# Nanobody mutations against a CBM-cenC domain-containing protein

The target is a CBM-cenC domain-containing protein from Nonomuraea.

Target sequence: MSYLRNPSFEAPDIAPWTRMNQAAAVQYKIWGTSDARSGGAVLVMSTSQMEGSVCQDFTATGPPPSISCFAWVRSASQSPVKGALAIWDLGANRSVAARFTATPEWRLVTCTMDTAGSGPRQIRIEFYLRTTNHELWIDSVNAF

Starting nanobody, numbered sequentially along the chain: EVQLVESGGGLVQAGGSLRLSCVASGITLSRFSNAWYRQPPGNERDWVATIEGSDTEYADSVKGRFTVSRDNAKNTLYLQMNSLEPEDTATYYCWDRAKDIWGQGTLVTVSS

Structure prediction before any mutation:
Amino acid sequence: MSYLRNPSFEAPDIAPWTRMNQAAAVQYKIWGTSDARSGGAVLVMSTSQMEGSVCQDFTATGPPPSISCFAWVRSASQSPVKGALAIWDLGANRSVAARFTATPEWRLVTCTMDTAGSGPRQIRIEFYLRTTNHELWIDSVNAF
Amino acid sequence: EVQLVESGGGLVQAGGSLRLSCVASGITLSRFSNAWYRQPPGNERDWVATIEGSDTEYADSVKGRFTVSRDNAKNTLYLQMNSLEPEDTATYYCWDRAKDIWGQGTLVTVSS
């Protein structure tokens, strides 16, 4: 079972996904399309400044787990979109990131982090962009 | 309380150098991702440089002139600014990705 809520963006808004980096002008929408990887909708995001991102936080329980995350990404157009899928252990101030260059074909991005300790861990899943002013499509995000 | 504090700004002649510091208190700076931004007078805050792990990235306008670095023992992020131009005049802010927090800024004025 995934820790994430609204992982396929089928709800009418982005919640509980939120924006980070208040200096970056992240634009996002839930977009209904037959081109979705699964279901009928995708998250579309772009940023006007480097490092613009969206994220979701959750508490992971159970010992001694890793956290694995995967998502499908593509660019909206032929212009590639560079970014990353990151997992954070917020209490341990540790993270890993899987960098990607999205193209118009859907691609699977995966990221796994071994979490330290045996108690509940505060985990963040984050997508951040290293290409400005071009749209990324995201669908079917899962974290275990 | 958690805060980031920038220092090292000031007035400098074109062609000069400054080193900005950002000291974190109440947290350990992210060992993964931190960045510098700047806000020119009357303009939006623009990205300058990111350090992520051992990797660095720079805005095109500062490549070759600015260097971002981090001293984990001192819990401090640095921006070395060389060959300053009047267009570099701005308030410079540091940012910690993990906590999504900003410093108060330090003003850099580059005169011709």

All structures and binding outcomes here are computed and still need testing by experiment.

## E52Y+D100Y

With E52Y+D100Y, the predicted interface is far worse than that of the starting design. In CDR2, binder E52 forms salt bridges with target R99 and R130 and hydrogen-bonds to target Y128. In CDR3, binder D100 rests against target M20 and hydrogen-bonds to the backbone of target N21. The mutant has no reliable pose, perhaps because bulky, neutral rings cannot stand in for these carboxylates.

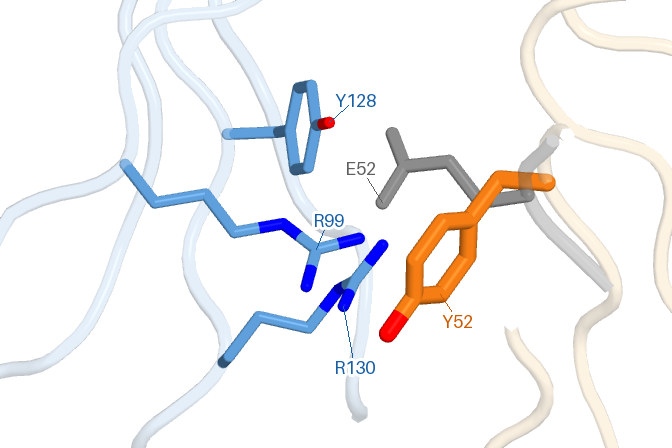
E52Y overlaid on the earlier design's pose, with the old side chain gray, the new one orange and target R99, Y128 and R130 blue. Dashes in these pictures mark polar contacts in a single prediction; the text counts only contacts that most of the models share.

## L29N+D100M

L29N+D100M produces far looser predicted binding than the best design so far, still the starting sequence. Binder L29, in CDR1, only grazes target N93, while methionine at 100 cannot mimic aspartate's hydrogen bonding. No dependable pose emerges, and either mutation could be responsible.

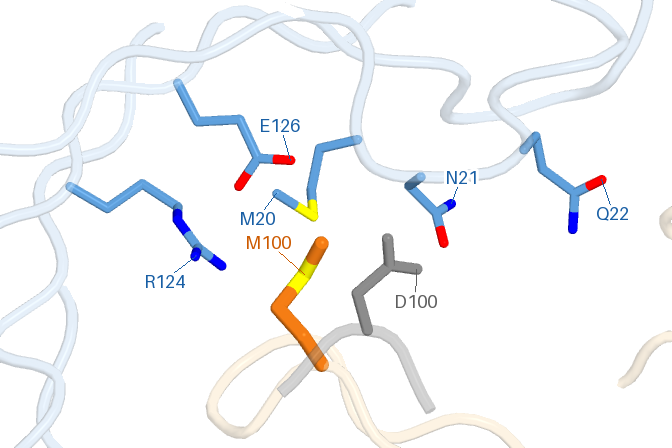
D100M with target M20, N21, Q22, R124 and E126.

## T28E+S30F

Predicted affinity after T28E+S30F is about level with that of the best design so far, which stays in place. Binder residue 28 keeps its hydrogen bond to target N93, plausibly because it uses the backbone. Binder S30 just brushes target W88 and N93, and F30 finds no lasting contact, so the added ring appears to offer nothing.

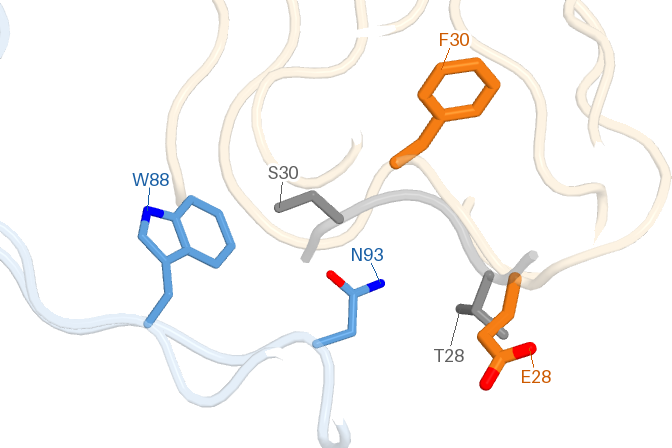
T28E and S30F with target W88 and N93.

## S30L+D55N

The interface after S30L+D55N is predicted to be far less stable, and the binder's placement becomes uncertain. Binder D55, in CDR2, forms a salt bridge with target R99. Asparagine has a similar shape but no charge to sustain it. Since position 30 contributes little contact, the lost charge is the likelier cause, though it is not tested alone.

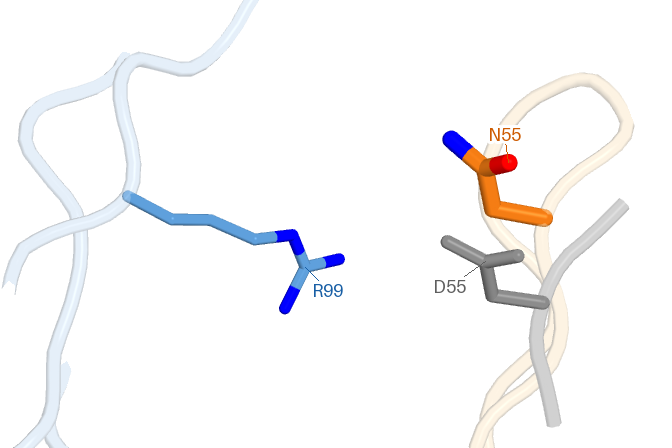
D55N with target R99.

## F32N+A98M

For F32N+A98M, the predicted interface is better than that of the best design so far. Binder F32, in CDR1, lies against target W88, S95 and A97, whereas the smaller N32 keeps only W88. In CDR3, binder M98 retains alanine's contact with target W88 and its backbone hydrogen bond to target R124, and also reaches target L90 and N93.

A flexible, nonpolar side chain plausibly suits this tryptophan and leucine surface, but the gain belongs to the pair. It comes even though binder R31 now sits near the like charge of target R94. Both mutations are carried forward.

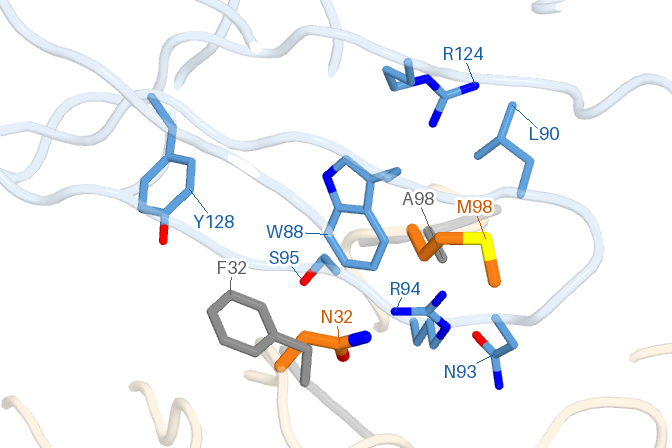
F32N and A98M with target W88, L90, N93, R94, S95, R124 and Y128.

## T50H

Compared with the best design so far, now carrying F32N+A98M, T50H gives much looser predicted binding. Binder T50, in CDR2, both touches and hydrogen-bonds to target E51. The histidine mutant has no trustworthy pose, suggesting that a rigid ring fits poorly where the small hydroxyl-bearing side chain sits.

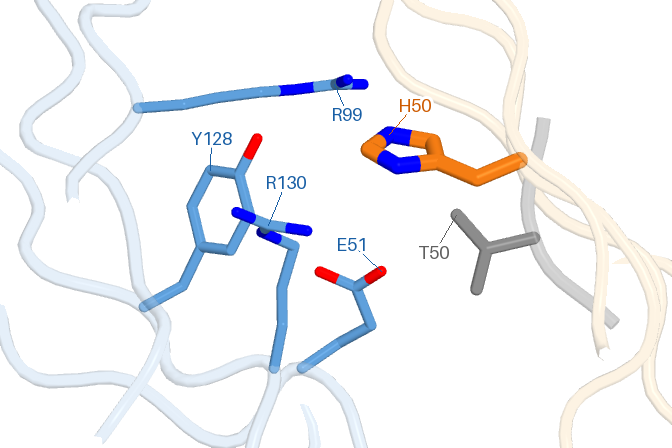
T50H with target E51, R99, Y128 and R130.

## T50K+D55S

Predicted affinity decreases following T50K+D55S. Binder K50 trades threonine's hydrogen bond for a salt bridge with target E51, but brings its positive charge close to target R99. Binder S55 gives up the salt bridge to target R99 and hardly reaches it.

The neighbors shift too. Binder E57 pairs with target R99 but nears the like charge of target E51, and binder E52 loses its salt bridges to target R99 and R130. The new charge pairs apparently do not repay the disrupted ones.

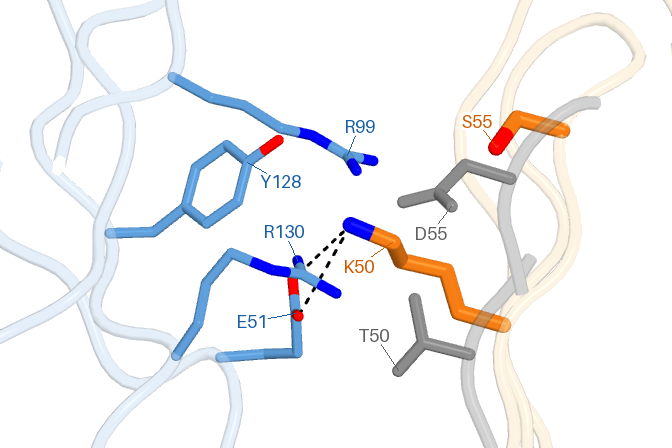
T50K and D55S with target E51, R99, Y128 and R130.

## T50L+E52R

T50L+E52R is expected to leave the interface far less stable, and no convincing pose is found. Leucine lacks the hydroxyl that binder T50 offers target E51. Arginine at 52 would put a positive charge where glutamate pairs with target R99 and R130. Both changes plausibly work against this charged patch.

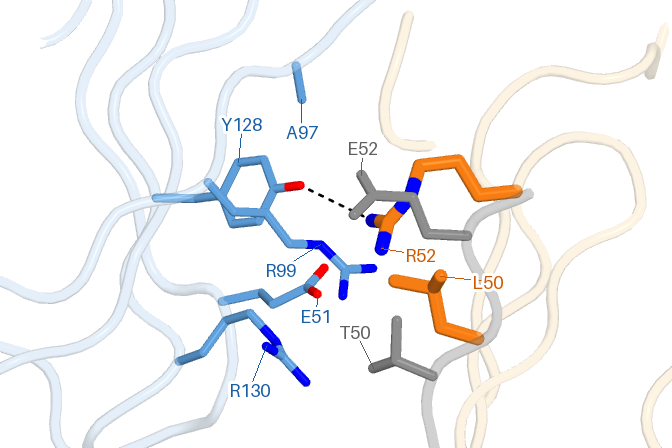
T50L and E52R with target E51, A97, R99, Y128 and R130.

## R97N

The modelled interface for R97N is far worse than that of the best design so far. Binder R97, in CDR3, forms salt bridges with target E51 and E126, hydrogen-bonds to the E51 backbone and lies against target W88 and Y128. These contacts seem to outweigh its closeness to positive target R130. Short, neutral asparagine has neither the reach nor the charge, and the mutant has no well-defined pose.

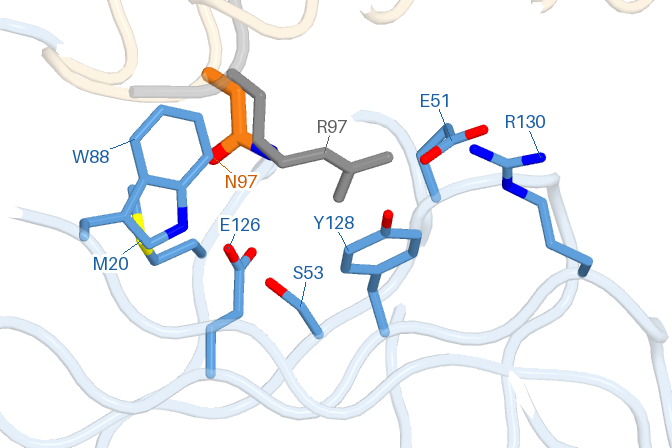
R97N with target M20, E51, S53, W88, E126, Y128 and R130.

## N32Y+M98V

N32Y+M98V produces looser predicted binding than the best design so far. Binder Y32 keeps the contact with target W88 and adds packing and a hydrogen bond to target N93, while binder T28 loses its backbone bond to that residue. Binder V98 still meets target W88 and R124 but falls short of target L90 and N93. Lost reach at 98 may matter, although the tyrosine could share the blame.

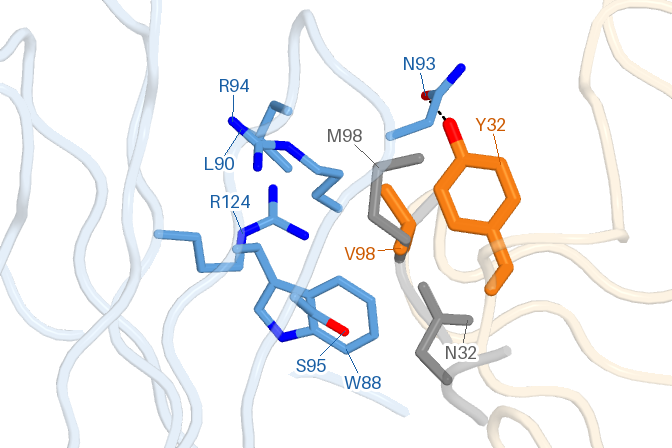
N32Y and M98V with target W88, L90, N93, R94, S95 and R124.

## N32Q+T50N

Computed affinity falls sharply following N32Q+T50N, and the pose cannot be established. Glutamine lengthens the binder side chain that meets target W88, and asparagine replaces the hydroxyl facing target E51 with an amide. Polarity alone may be insufficient at 50, where geometry could also count, but the two effects cannot be separated.

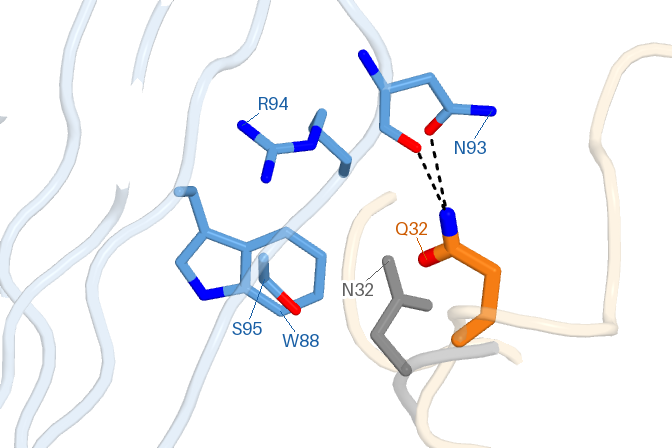
N32Q with target W88, N93, R94 and S95.

## R97Y

The interface after R97Y is predicted to be much less stable, with no settled pose. Tyrosine could in principle pack against target W88 and Y128, but it cannot replace the salt bridges from binder R97 to target E51 and E126. Bulk alone does not appear to satisfy this site.

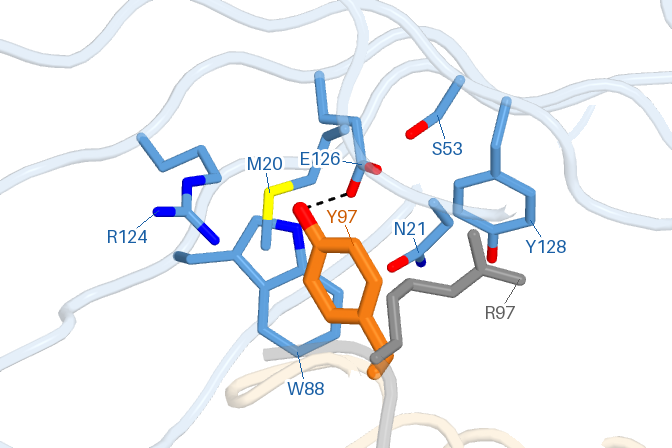
R97Y with target M20, N21, S53, W88, R124, E126 and Y128.

## R97Y+D100Y

With R97Y+D100Y, the predicted interface is far worse than that of the best design so far. The pair removes both the arginine that bridges target E51 and E126 and the aspartate that bonds to the backbone of target N21. No reliable pose results. Since R97Y does this alone, little can be learned about D100Y beyond its offering no rescue.

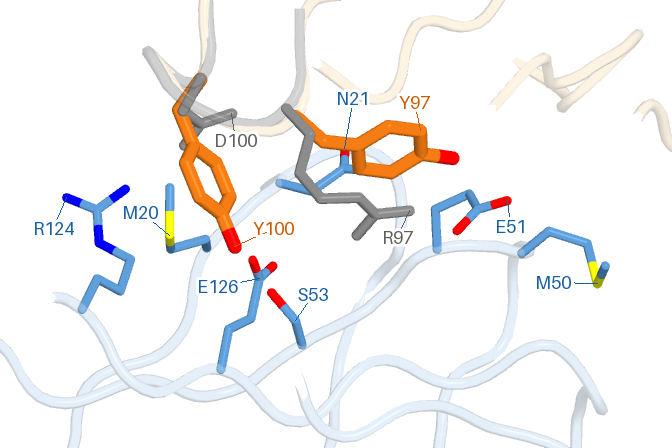
R97Y and D100Y overlaid on the earlier design's pose, with target M20, N21, M50, E51, S53, R124 and E126.

## M98Y

M98Y gives looser modelled binding than the best design so far. Binder Y98 preserves methionine's packing on target W88, L90 and N93 and its backbone bond to target R124, and adds a hydrogen bond to the backbone of target L90. The contacts do not explain the decline, though a rigid ring may fit less comfortably than a flexible chain.

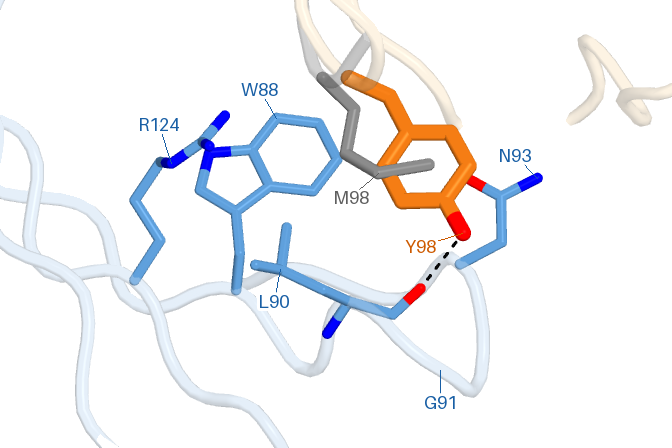
M98Y with target W88, L90, G91, N93 and R124.

## E57W

Predicted affinity increases following E57W. Binder E57, in CDR2, has only a glancing contact with target R130, whereas W57 packs against both target R99 and R130. Binder E52 also gains packing on target Y128, while binder R45 loses its contact with target A23.

An indole ring offers a broad face for arginine side chains, and cation–π attraction may contribute. It also leaves binder E52 and D55 available to supply negative charge. E57W joins F32N+A98M in the best design so far.

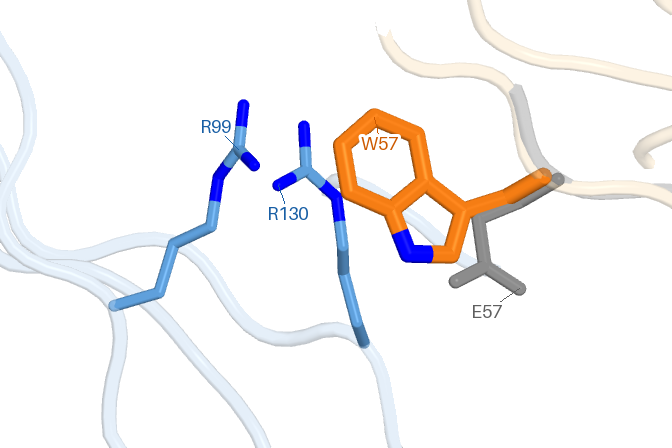
E57W with target R99 and R130.

## R97K

R97K is expected to make the interface far less stable than that of the best design so far. Binder K97 keeps the salt bridge to target E51 and the contact with target W88, and remains near the like charge of target R130. It loses target E126, Y128 and the E51 backbone bond, and binder E52 stops packing on target Y128. Positive charge is apparently not enough: arginine's flat guanidinium group can engage several partners at once.

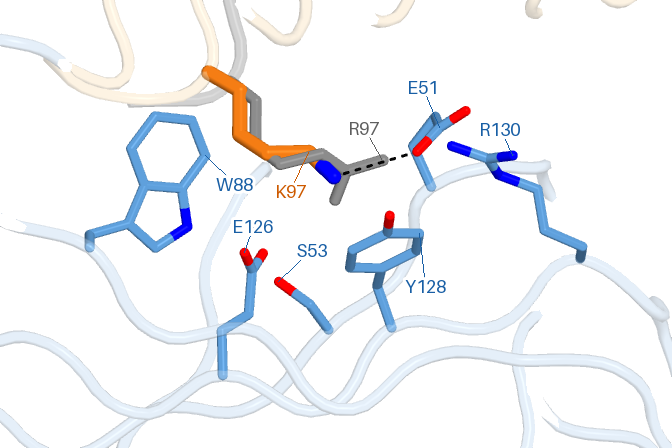
R97K with target E51, S53, W88, E126, Y128 and R130.

## I27T+D100E

For I27T+D100E, the computed interface is worse than that of the best design so far. Binder I27, in CDR1, only skims target N93, and T27 makes no persistent contact. Binder E100 keeps aspartate's contacts with target M20 and N21 and adds a hydrogen bond to the backbone of target Q22. These contacts leave the loss unexplained, and either mutation could cause it.

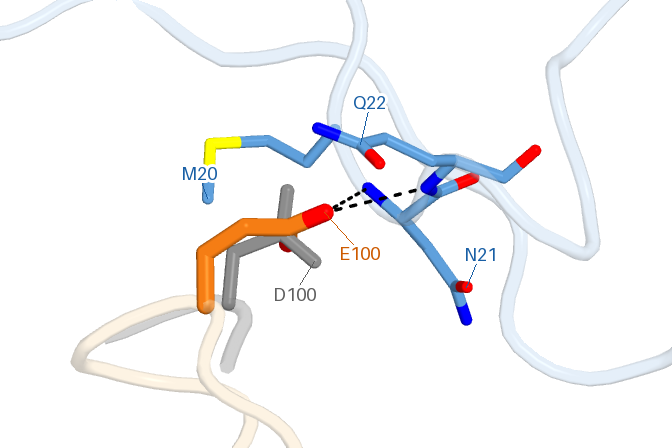
D100E with target M20, N21 and Q22.

## R97N

R97N, now on the design carrying W57, produces far looser predicted binding than the best design so far. Again there is no dependable pose. The tryptophan's added packing apparently cannot make up for losing the arginine's hold on target E51, W88, E126 and Y128.

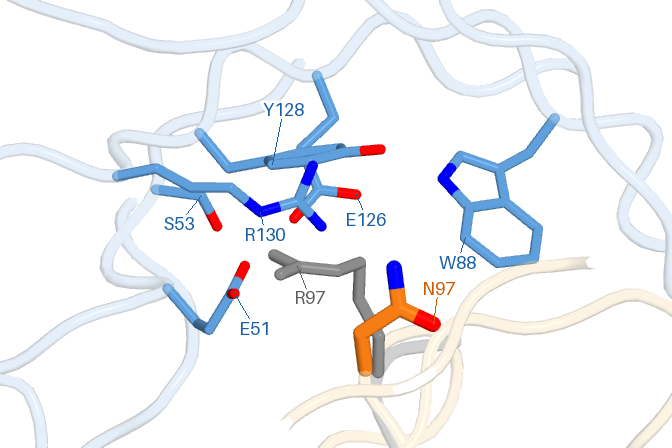
R97N overlaid on the earlier design's pose, with target E51, S53, W88, E126, Y128 and R130.

## The resulting design and what the target favors

The best design overall carries F32N+E57W+A98M. It is predicted to bind far better than the starting nanobody, and its interface is modelled with confidence.

Final sequence: EVQLVESGGGLVQAGGSLRLSCVASGITLSRNSNAWYRQPPGNERDWVATIEGSDTWYADSVKGRFTVSRDNAKNTLYLQMNSLEPEDTATYYCWDRMKDIWGQGTLVTVSS

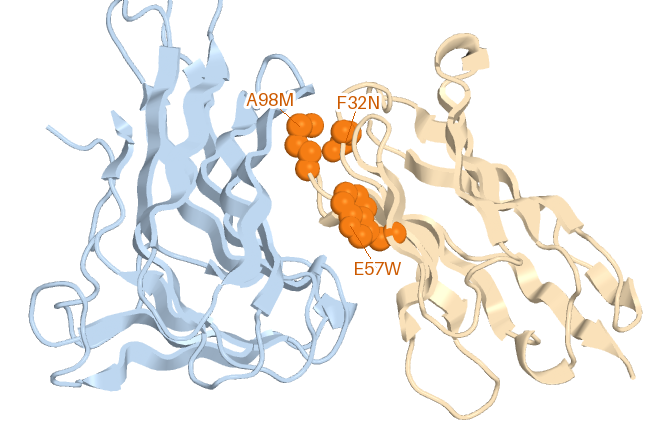
The whole final complex, with the target pale blue, the binder pale orange and side chains that differ from the start shown as orange spheres.

The predictions most clearly favor arginine at binder position 97, linking target E51 and E126 while lying against target W88 and Y128. Asparagine, tyrosine and even lysine each fare far worse. They also favor small, hydroxyl-bearing threonine at binder position 50, facing target E51.

Target R99 and R130 appear to suit a combination of acidic and aromatic partners: binder E52 and D55 for salt bridges, and W57 for packing. Only the tryptophan's benefit is isolated. Around target W88 and L90, the favored pairing is flexible methionine at binder position 98 with compact asparagine at 32. Aspartate remains the choice at binder position 100, beside target M20 and N21, though its replacements all come with a second mutation.

Binder framework residues Y37, D46, W47 and W102, along with W95 in CDR3, contact target N21, A23, Q49, M50 and E51, but their preferences are untested. Binder positions 28 and 30 tolerate T28E+S30F without gain.

The predictions argue against replacing binder R97, enlarging position 50, removing the acids at 52 and 55, or assuming that an extra hydrogen bond means a better design.